# Mutating a Minibinder Against an IraD/Gp25-like Protein

A phenylalanine set in an acidic loop marked the site on the target, an IraD/Gp25-like domain-containing protein. The starting design, a helical minibinder of 75 residues, faced this loop-rich surface mainly through its second and third helices.

Target sequence: MNYKRTLALNPDGSFRVENGSPVWIDGAAAVEQELRTMLATIRGEDPFDEDHGLPVFEISGSPPAVVERGVRNTLLSDDRVASVDTVDVSDPGANRVTDVDVQVTLVDGEQLEFTSGVQA

Starting binder sequence: SRHIIRSVLREYVRESKENLDNLEAVVAKTVKKVQKIEKKNKPVALKIYKGMYILLKVAQEDPSKLEEQLEKLLN

Backbone model:
Amino acid sequence: MNYKRTLALNPDGSFRVENGSPVWIDGAAAVEQELRTMLATIRGEDPFDEDHGLPVFEISGSPPAVVERGVRNTLLSDDRVASVDTVDVSDPGANRVTDVDVQVTLVDGEQLEFTSGVQA
Amino acid sequence: SRHIIRSVLREYVRESKENLDNLEAVVAKTVKKVQKIEKKNKPVALKIYKGMYILLKVAQEDPSKLEEQLEKLLN
């Protein structure tokens, strides 16, 4: 499976630059970045796709099982994701951000594993 | 500051349409401009980066939608 190239992002959303040039990523790294970005986006915030992002207003303050379903459904909305194998929701911190441990299998069989901070 | 975002993103779209086979060069040129802005006004630069990221996907998928999507971002 040939995944589209994209620009590597720093955590603050700026472009990663090395030796004066923007860094391009592809493959599983590009998919992981897109999934992390989607989980960090409030659904409705993206002017190109109002369905893109996590439904923060629907899952905020909800039990972990509801948060898990929201995250799972959000990840499955990406057609490069074949399955969501793990969504492990931690208890929320004092600032309503919780860590979610995610494992997905891509359509080419490759697995991704990462942790993302989610407003819940 | 909204004028700066508009100016940078409009030029970025124009150059992307003219250089669809070499979007790497368009991105690199624009990033140099945005880095100068970033040193003085990081929130403005971050908005420009977000616009560039979105518009790159449009250029790769369906460049005929670039002008439409630009206007959505600027409004």
């Amino acid at each position: 499976m040939n995944y589209k190239r994209t620009l590597a992002l720093n955590p603050d959303g700026s472009f990663r630059v090395e030796n004066g040039s923007p860094v391009w990523i592809d493959g599983a790294a590009a998919v992981e970045q897109e999934l992390r970005t989607m989980l960090a986006t409030i659904r409705g915030e993206d002017p190109f796709d109002e369905d893109h992002g996590l439904p923060v207003f629907e899952i905020s303050g909800s039990p972990p099982a509801v948060v898990e379903r929201g995250v799972r459904n959000t990840l499955l909305s990406d057609d490069r994701v074949a399955s969501v194998d793990t969504v492990d929701v931690s208890d929320p911190g004092a600032n309503r951000v919780t860590d979610v441990d995610v494992q997905v299998t891509l359509v080419d069989g490759e697995q991704l594993e990462f942790t993302s901070g989610v407003q819940a | 500051s909204r004028h700066i975002i508009r100016s940078v993103l409009r030029e970025y779209v124009r150059e992307s349409k003219e250089n669809l086979d070499n979007l790497e060069a368009v991105v690199a040129k624009t990033v140099k401009k945005v880095q100068k802005i970033e040193k003085k006004n990081k929130p403005v630069a971050l908005k420009i980066y977000k616009g560039m990221y979105i518009l790159l996907k449009v250029a790769q998928e369906d460049p005929s939608k670039l002008e439409e999507q630009l206007e959505k971002l600027l409004n």

All structures and binding effects were computed rather than measured. Each round mutated the working design, the best binder so far, and mutations were carried forward only where stated.

Round 1. There was reason to expect that Glu24 to Lys with Leu46 to Glu made binding much weaker. Binder Glu24, on helix 2, had formed a salt bridge with target Arg5, while binder Leu46, on helix 3, had rested against target Asp12 and Ser14. No reliable bound arrangement emerged. Each mutation probably brought like charges together, though their effects could not be separated.

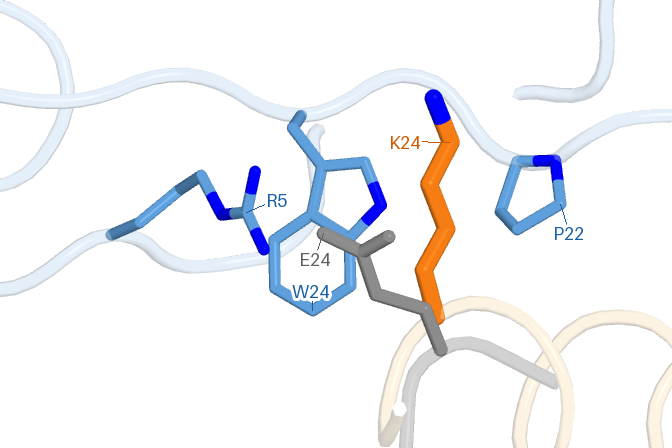
Glu24 to Lys is shown with target Arg5, Pro22 and Trp24, with the old side chain gray, the new orange and target residues blue. In every panel, a dashed line is a polar contact in that particular model; some don't hold up in repeat predictions, and the text doesn't count them.

Round 2. The modeled complex suggested that Val27 to Ile with Lys50 to Gln left binding about the same. On helix 2, isoleucine kept valine's nonpolar contacts with target Leu7, Pro22 and Trp24. On helix 3, the lysine had only grazed target Glu45; glutamine hydrogen-bonded to target Asp46 and touched target Phe48, without evident net benefit.

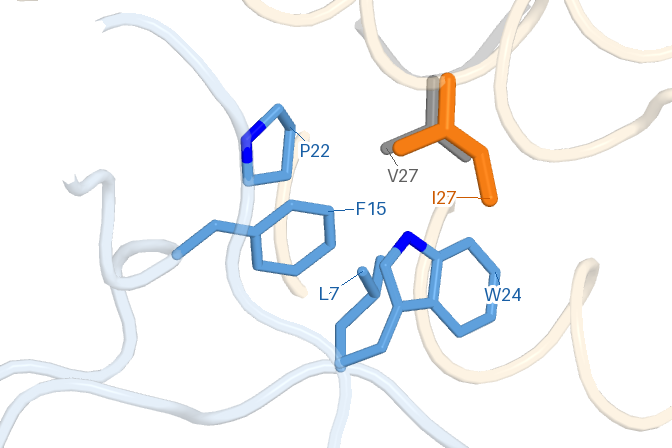
Val27 to Ile is shown with target Leu7, Phe15, Pro22 and Trp24.

Round 3. Taken alone, Leu46 to Thr was predicted to give looser binding than the working design. Leucine had lain against target Asp12 and Ser14, whereas threonine scarcely reached the aspartate. The shorter, more polar side chain probably covered this loop less well.

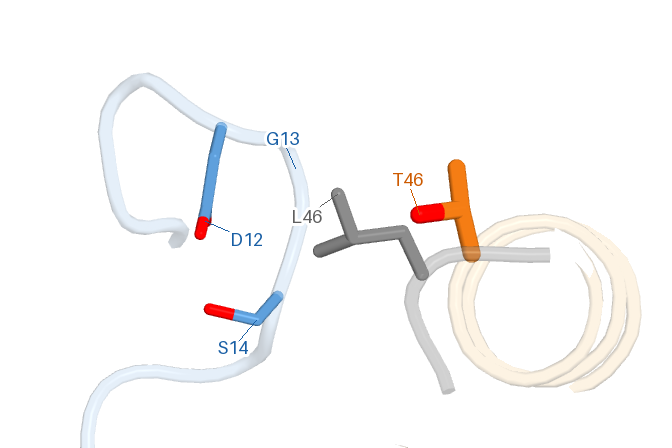
Leu46 to Thr is shown with target Asp12, Gly13 and Ser14.

Round 4. For Met52 to Tyr with Gln69 to Leu, predicted binding deteriorated. Binder residue 52, on helix 3, exchanged target Phe15 for target Leu7, and binder residue 69, on helix 4, lost target Phe48. The whole binder shifted, perhaps because a rigid ring could not fit where flexible methionine had, although neither mutation was tested alone.

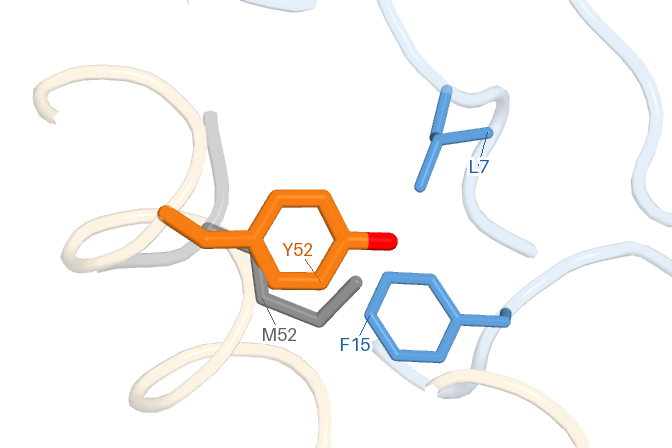
Met52 to Tyr is shown with target Leu7 and Phe15, the old binder overlaid on the new pose.

Round 5. Next to the working design, the variant with Val27 to Arg and Lys72 to Asn was predicted to bind far worse, and could not be placed with confidence. Binder Lys72, on helix 4, had merely brushed target Pro47. The likelier cause was therefore the long, charged arginine replacing valine among nonpolar target Leu7, Pro22 and Trp24.

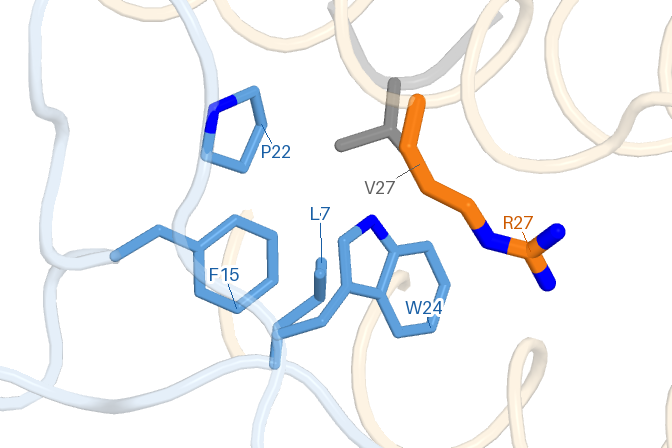
Val27 to Arg is shown with target Leu7, Phe15, Pro22 and Trp24.

Round 6. Consider Glu61 to Gln with Leu73 to Ile, which tended to leave modeled binding alone. On helix 4, isoleucine preserved leucine's contact with target Phe48. Helix 3 lost the glutamate's salt bridge to target Lys4, suggesting that this ion pair contributed little.

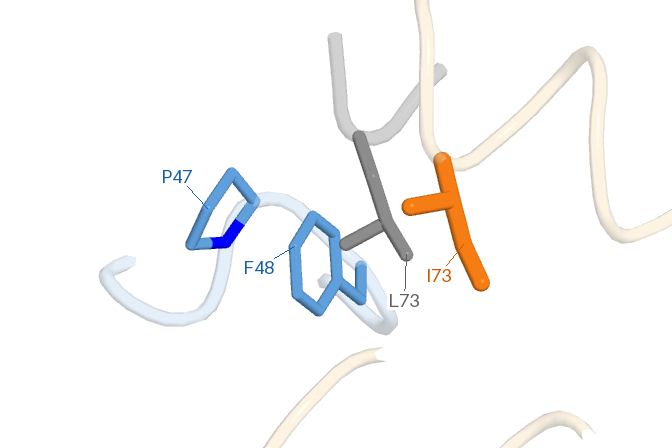
Leu73 to Ile is shown with target Pro47 and Phe48.

Round 7. There was reason to expect that Lys32 to Met made binding neither stronger nor weaker. This helix 2 lysine had only skimmed target Gly20, and methionine found no lasting partner, as befitted a peripheral position.

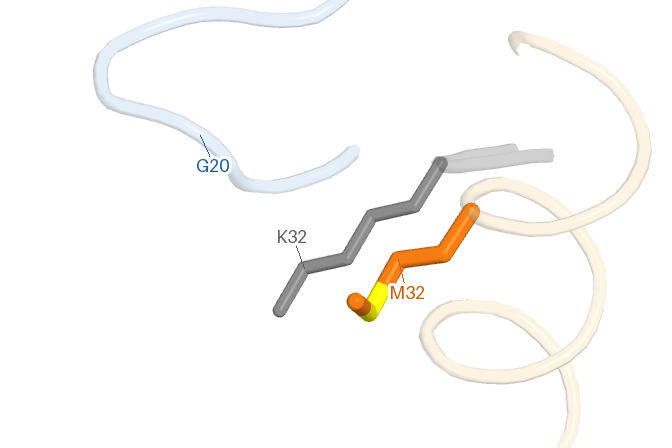
Lys32 to Met is shown with target Gly20.

Round 8. The modeled complex suggested that Lys50 to Arg tightened binding, and the mutation entered the working design. Where lysine had hardly met the target, arginine lay against target Asp46 and Phe48 and formed a salt bridge with the aspartate. Its longer reach and flat, charged guanidinium group plausibly suited a loop both acidic and aromatic; the glutamine of round 2 had reached the same residues but lacked the charge. Meanwhile, binder Tyr53 lost a hydrogen bond to target Gln33.

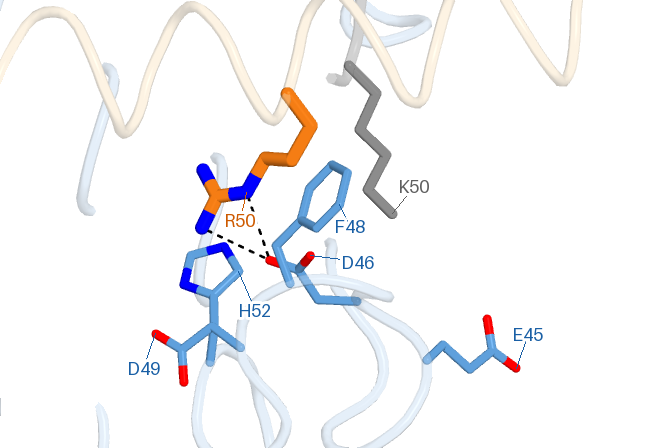
Lys50 to Arg is shown with target Glu45, Asp46, Phe48, Asp49 and His52.

Round 9. Taken together, Arg6 to Lys and Gly51 to Tyr were predicted to loosen binding. Binder position 6, on helix 1, had no steady contact before or after. The helix 3 glycine had grazed target Phe48, but tyrosine made no lasting contact, and binder Arg50 lost its packing against that ring. The added bulk may have disturbed the neighboring arginine.

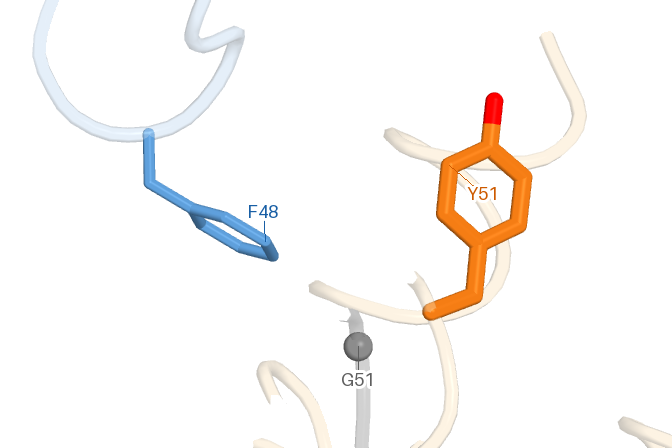
Gly51 to Tyr is shown with target Phe48.

Round 10. For Ala25 to Lys with Leu70 to Ala, predicted binding improved, and both were kept. Neither position, on helices 2 and 4 respectively, steadily touched the target before or after, so their own contacts did not explain the gain. Binder Arg50 acquired a hydrogen bond to target His52, possibly an indirect effect.

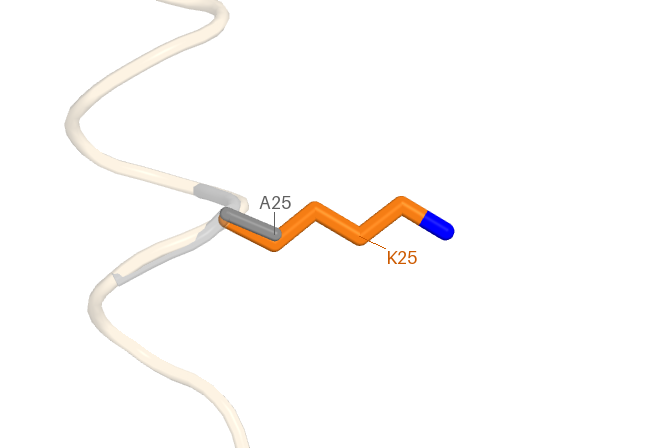
Ala25 to Lys is shown, with no target residue close enough to draw.

Round 11. Next to the working design, the variant with Glu24 to Asp and Tyr49 to Thr was predicted to bind about equally well. Aspartate retained the salt bridge to target Arg5, and threonine, on helix 3, still met target Ser14 and Phe15. Smaller side chains apparently sufficed for both roles.

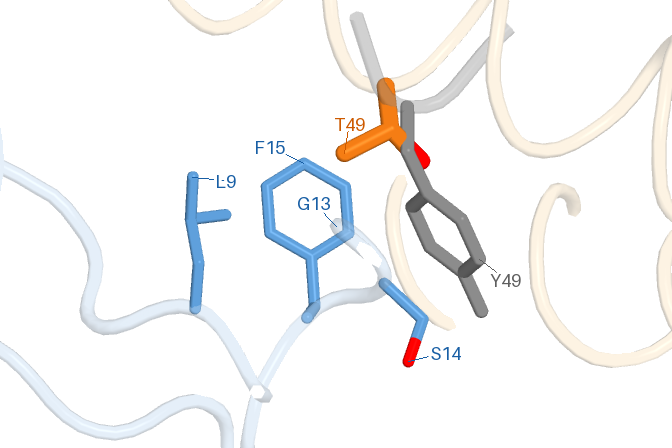
Tyr49 to Thr is shown with target Leu9, Gly13, Ser14 and Phe15.

Round 12. Consider Gln69 to Lys, which left computed binding essentially unchanged. By then the glutamine no longer held a steady target contact, and lysine made none. Binder Arg50 lost its hydrogen bond to target His52, which argued against that bond explaining round 10.

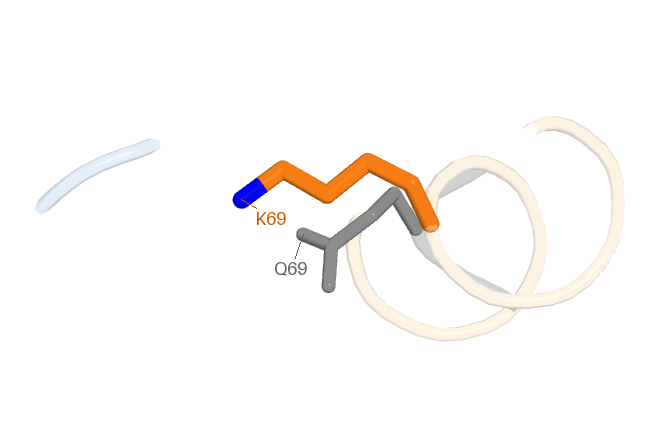
Gln69 to Lys is shown, with no target residue close enough to draw.

Round 13. There was reason to expect that Tyr49 to Leu with Arg50 to Ser made binding much weaker. Leucine maintained the contacts with target Ser14 and Phe15, but serine surrendered arginine's hold on target Asp46, Phe48 and His52. Suspicion thus fell on the serine, though this pair alone could not establish the cause.

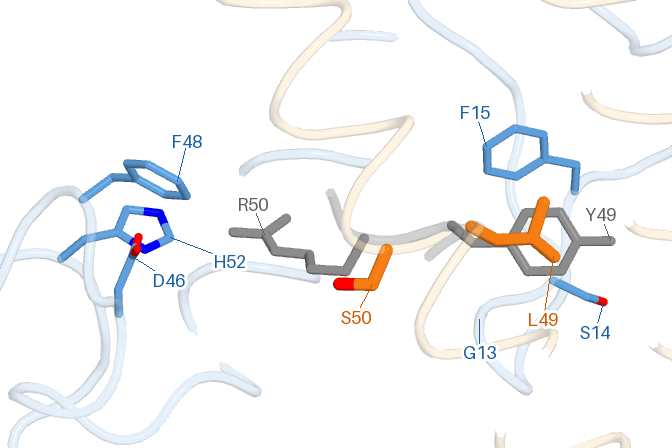
Tyr49 to Leu and Arg50 to Ser are shown with target Ser14, Phe15, Asp46, Phe48 and His52.

Round 14. The modeled complex suggested that Tyr49 to Met with Leu73 to Met tightened binding, and both joined the working design. Their partners were unchanged: target Ser14 and Phe15 for the first, target Phe48 for the second. Flexible methionines may have fitted these aromatic surfaces more closely, although neither could be credited alone. Binder Tyr53 and Gln60 also gained hydrogen bonds to target Gln33 and Arg5, respectively.

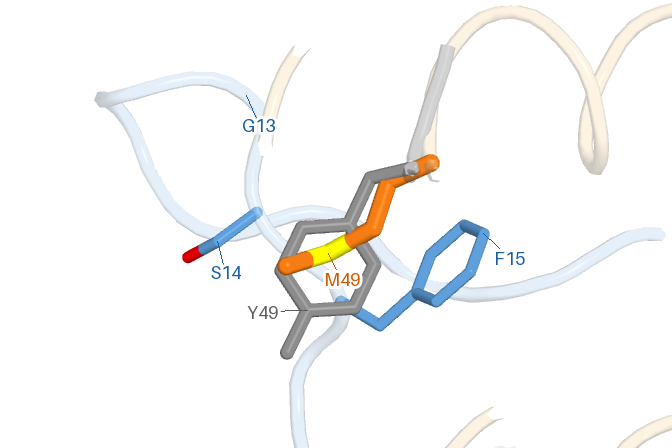
Tyr49 to Met is shown with target Gly13, Ser14 and Phe15.

Round 15. Taken together, Met49 to Leu and Tyr53 to Asn were predicted to loosen binding greatly. Leucine kept methionine's partners. The helix 3 tyrosine, however, had packed against target Thr6, Leu9 and Phe15 while hydrogen-bonding to target Gln33 and Glu34; asparagine offered only a hydrogen bond to target Thr6. Losing both ring and hydroxyl was the probable cause.

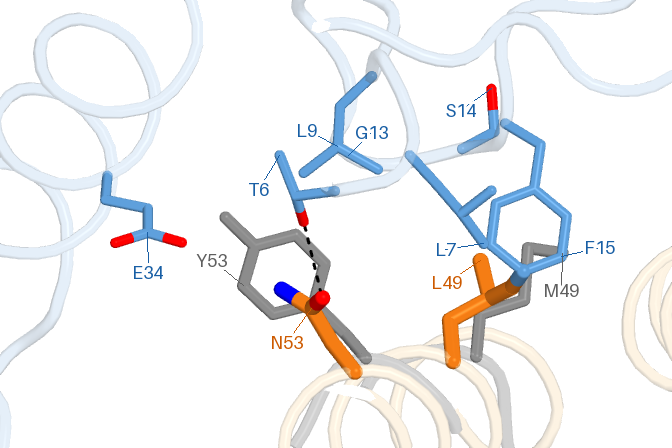
Tyr53 to Asn and Met49 to Leu are shown with target Thr6, Leu9, Ser14, Phe15 and Glu34.

Round 16. For Arg50 to Ser alone, predicted binding deteriorated sharply. Serine still touched target Phe48 but lost the salt bridge to target Asp46 and the contact with target His52. This isolated the arginine's importance and supported the reading of round 13.

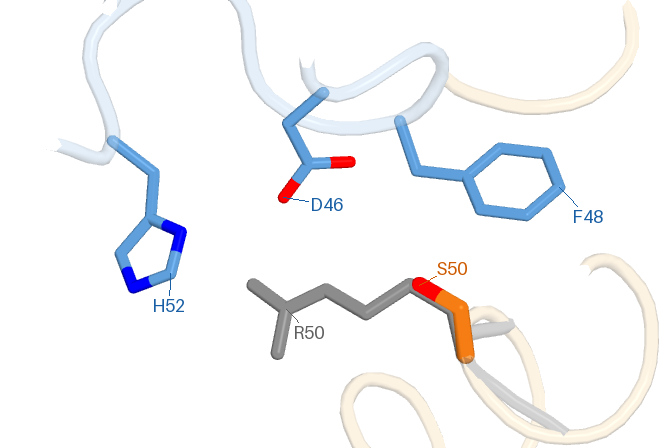
Arg50 to Ser is shown with target Asp46, Phe48 and His52.

The best design was that of round 14, predicted to bind far better than the start. It carried Ala25 to Lys, Tyr49 to Met, Lys50 to Arg, Leu70 to Ala and Leu73 to Met.

Final binder sequence: SRHIIRSVLREYVRESKENLDNLEKVVAKTVKKVQKIEKKNKPVALKIMRGMYILLKVAQEDPSKLEEQAEKMLN

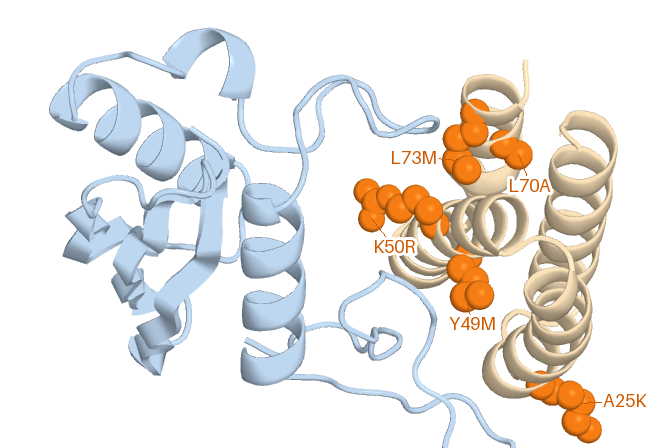
The final complex is shown with the target pale blue, the binder pale orange and the mutated side chains as orange spheres.

The predictions favored an interface centered on binder helix 3: arginine at position 50 against target Asp46 and Phe48, and tyrosine at 53 spanning target Phe15 and the polar pair Gln33 and Glu34. Around these, they favored nonpolar binder side chains, namely methionine at 49, 52 and 73, leucine at 46, and valine or isoleucine at 27, along with an acid at 24 facing target Arg5. They disfavored short polar replacements at binder positions 46 and 50. On the less certain evidence of paired mutations, they also argued against a small residue at 53, bulky rings at 51 or 52, a positive charge at 27, and like charges opposite target Arg5 or Asp12.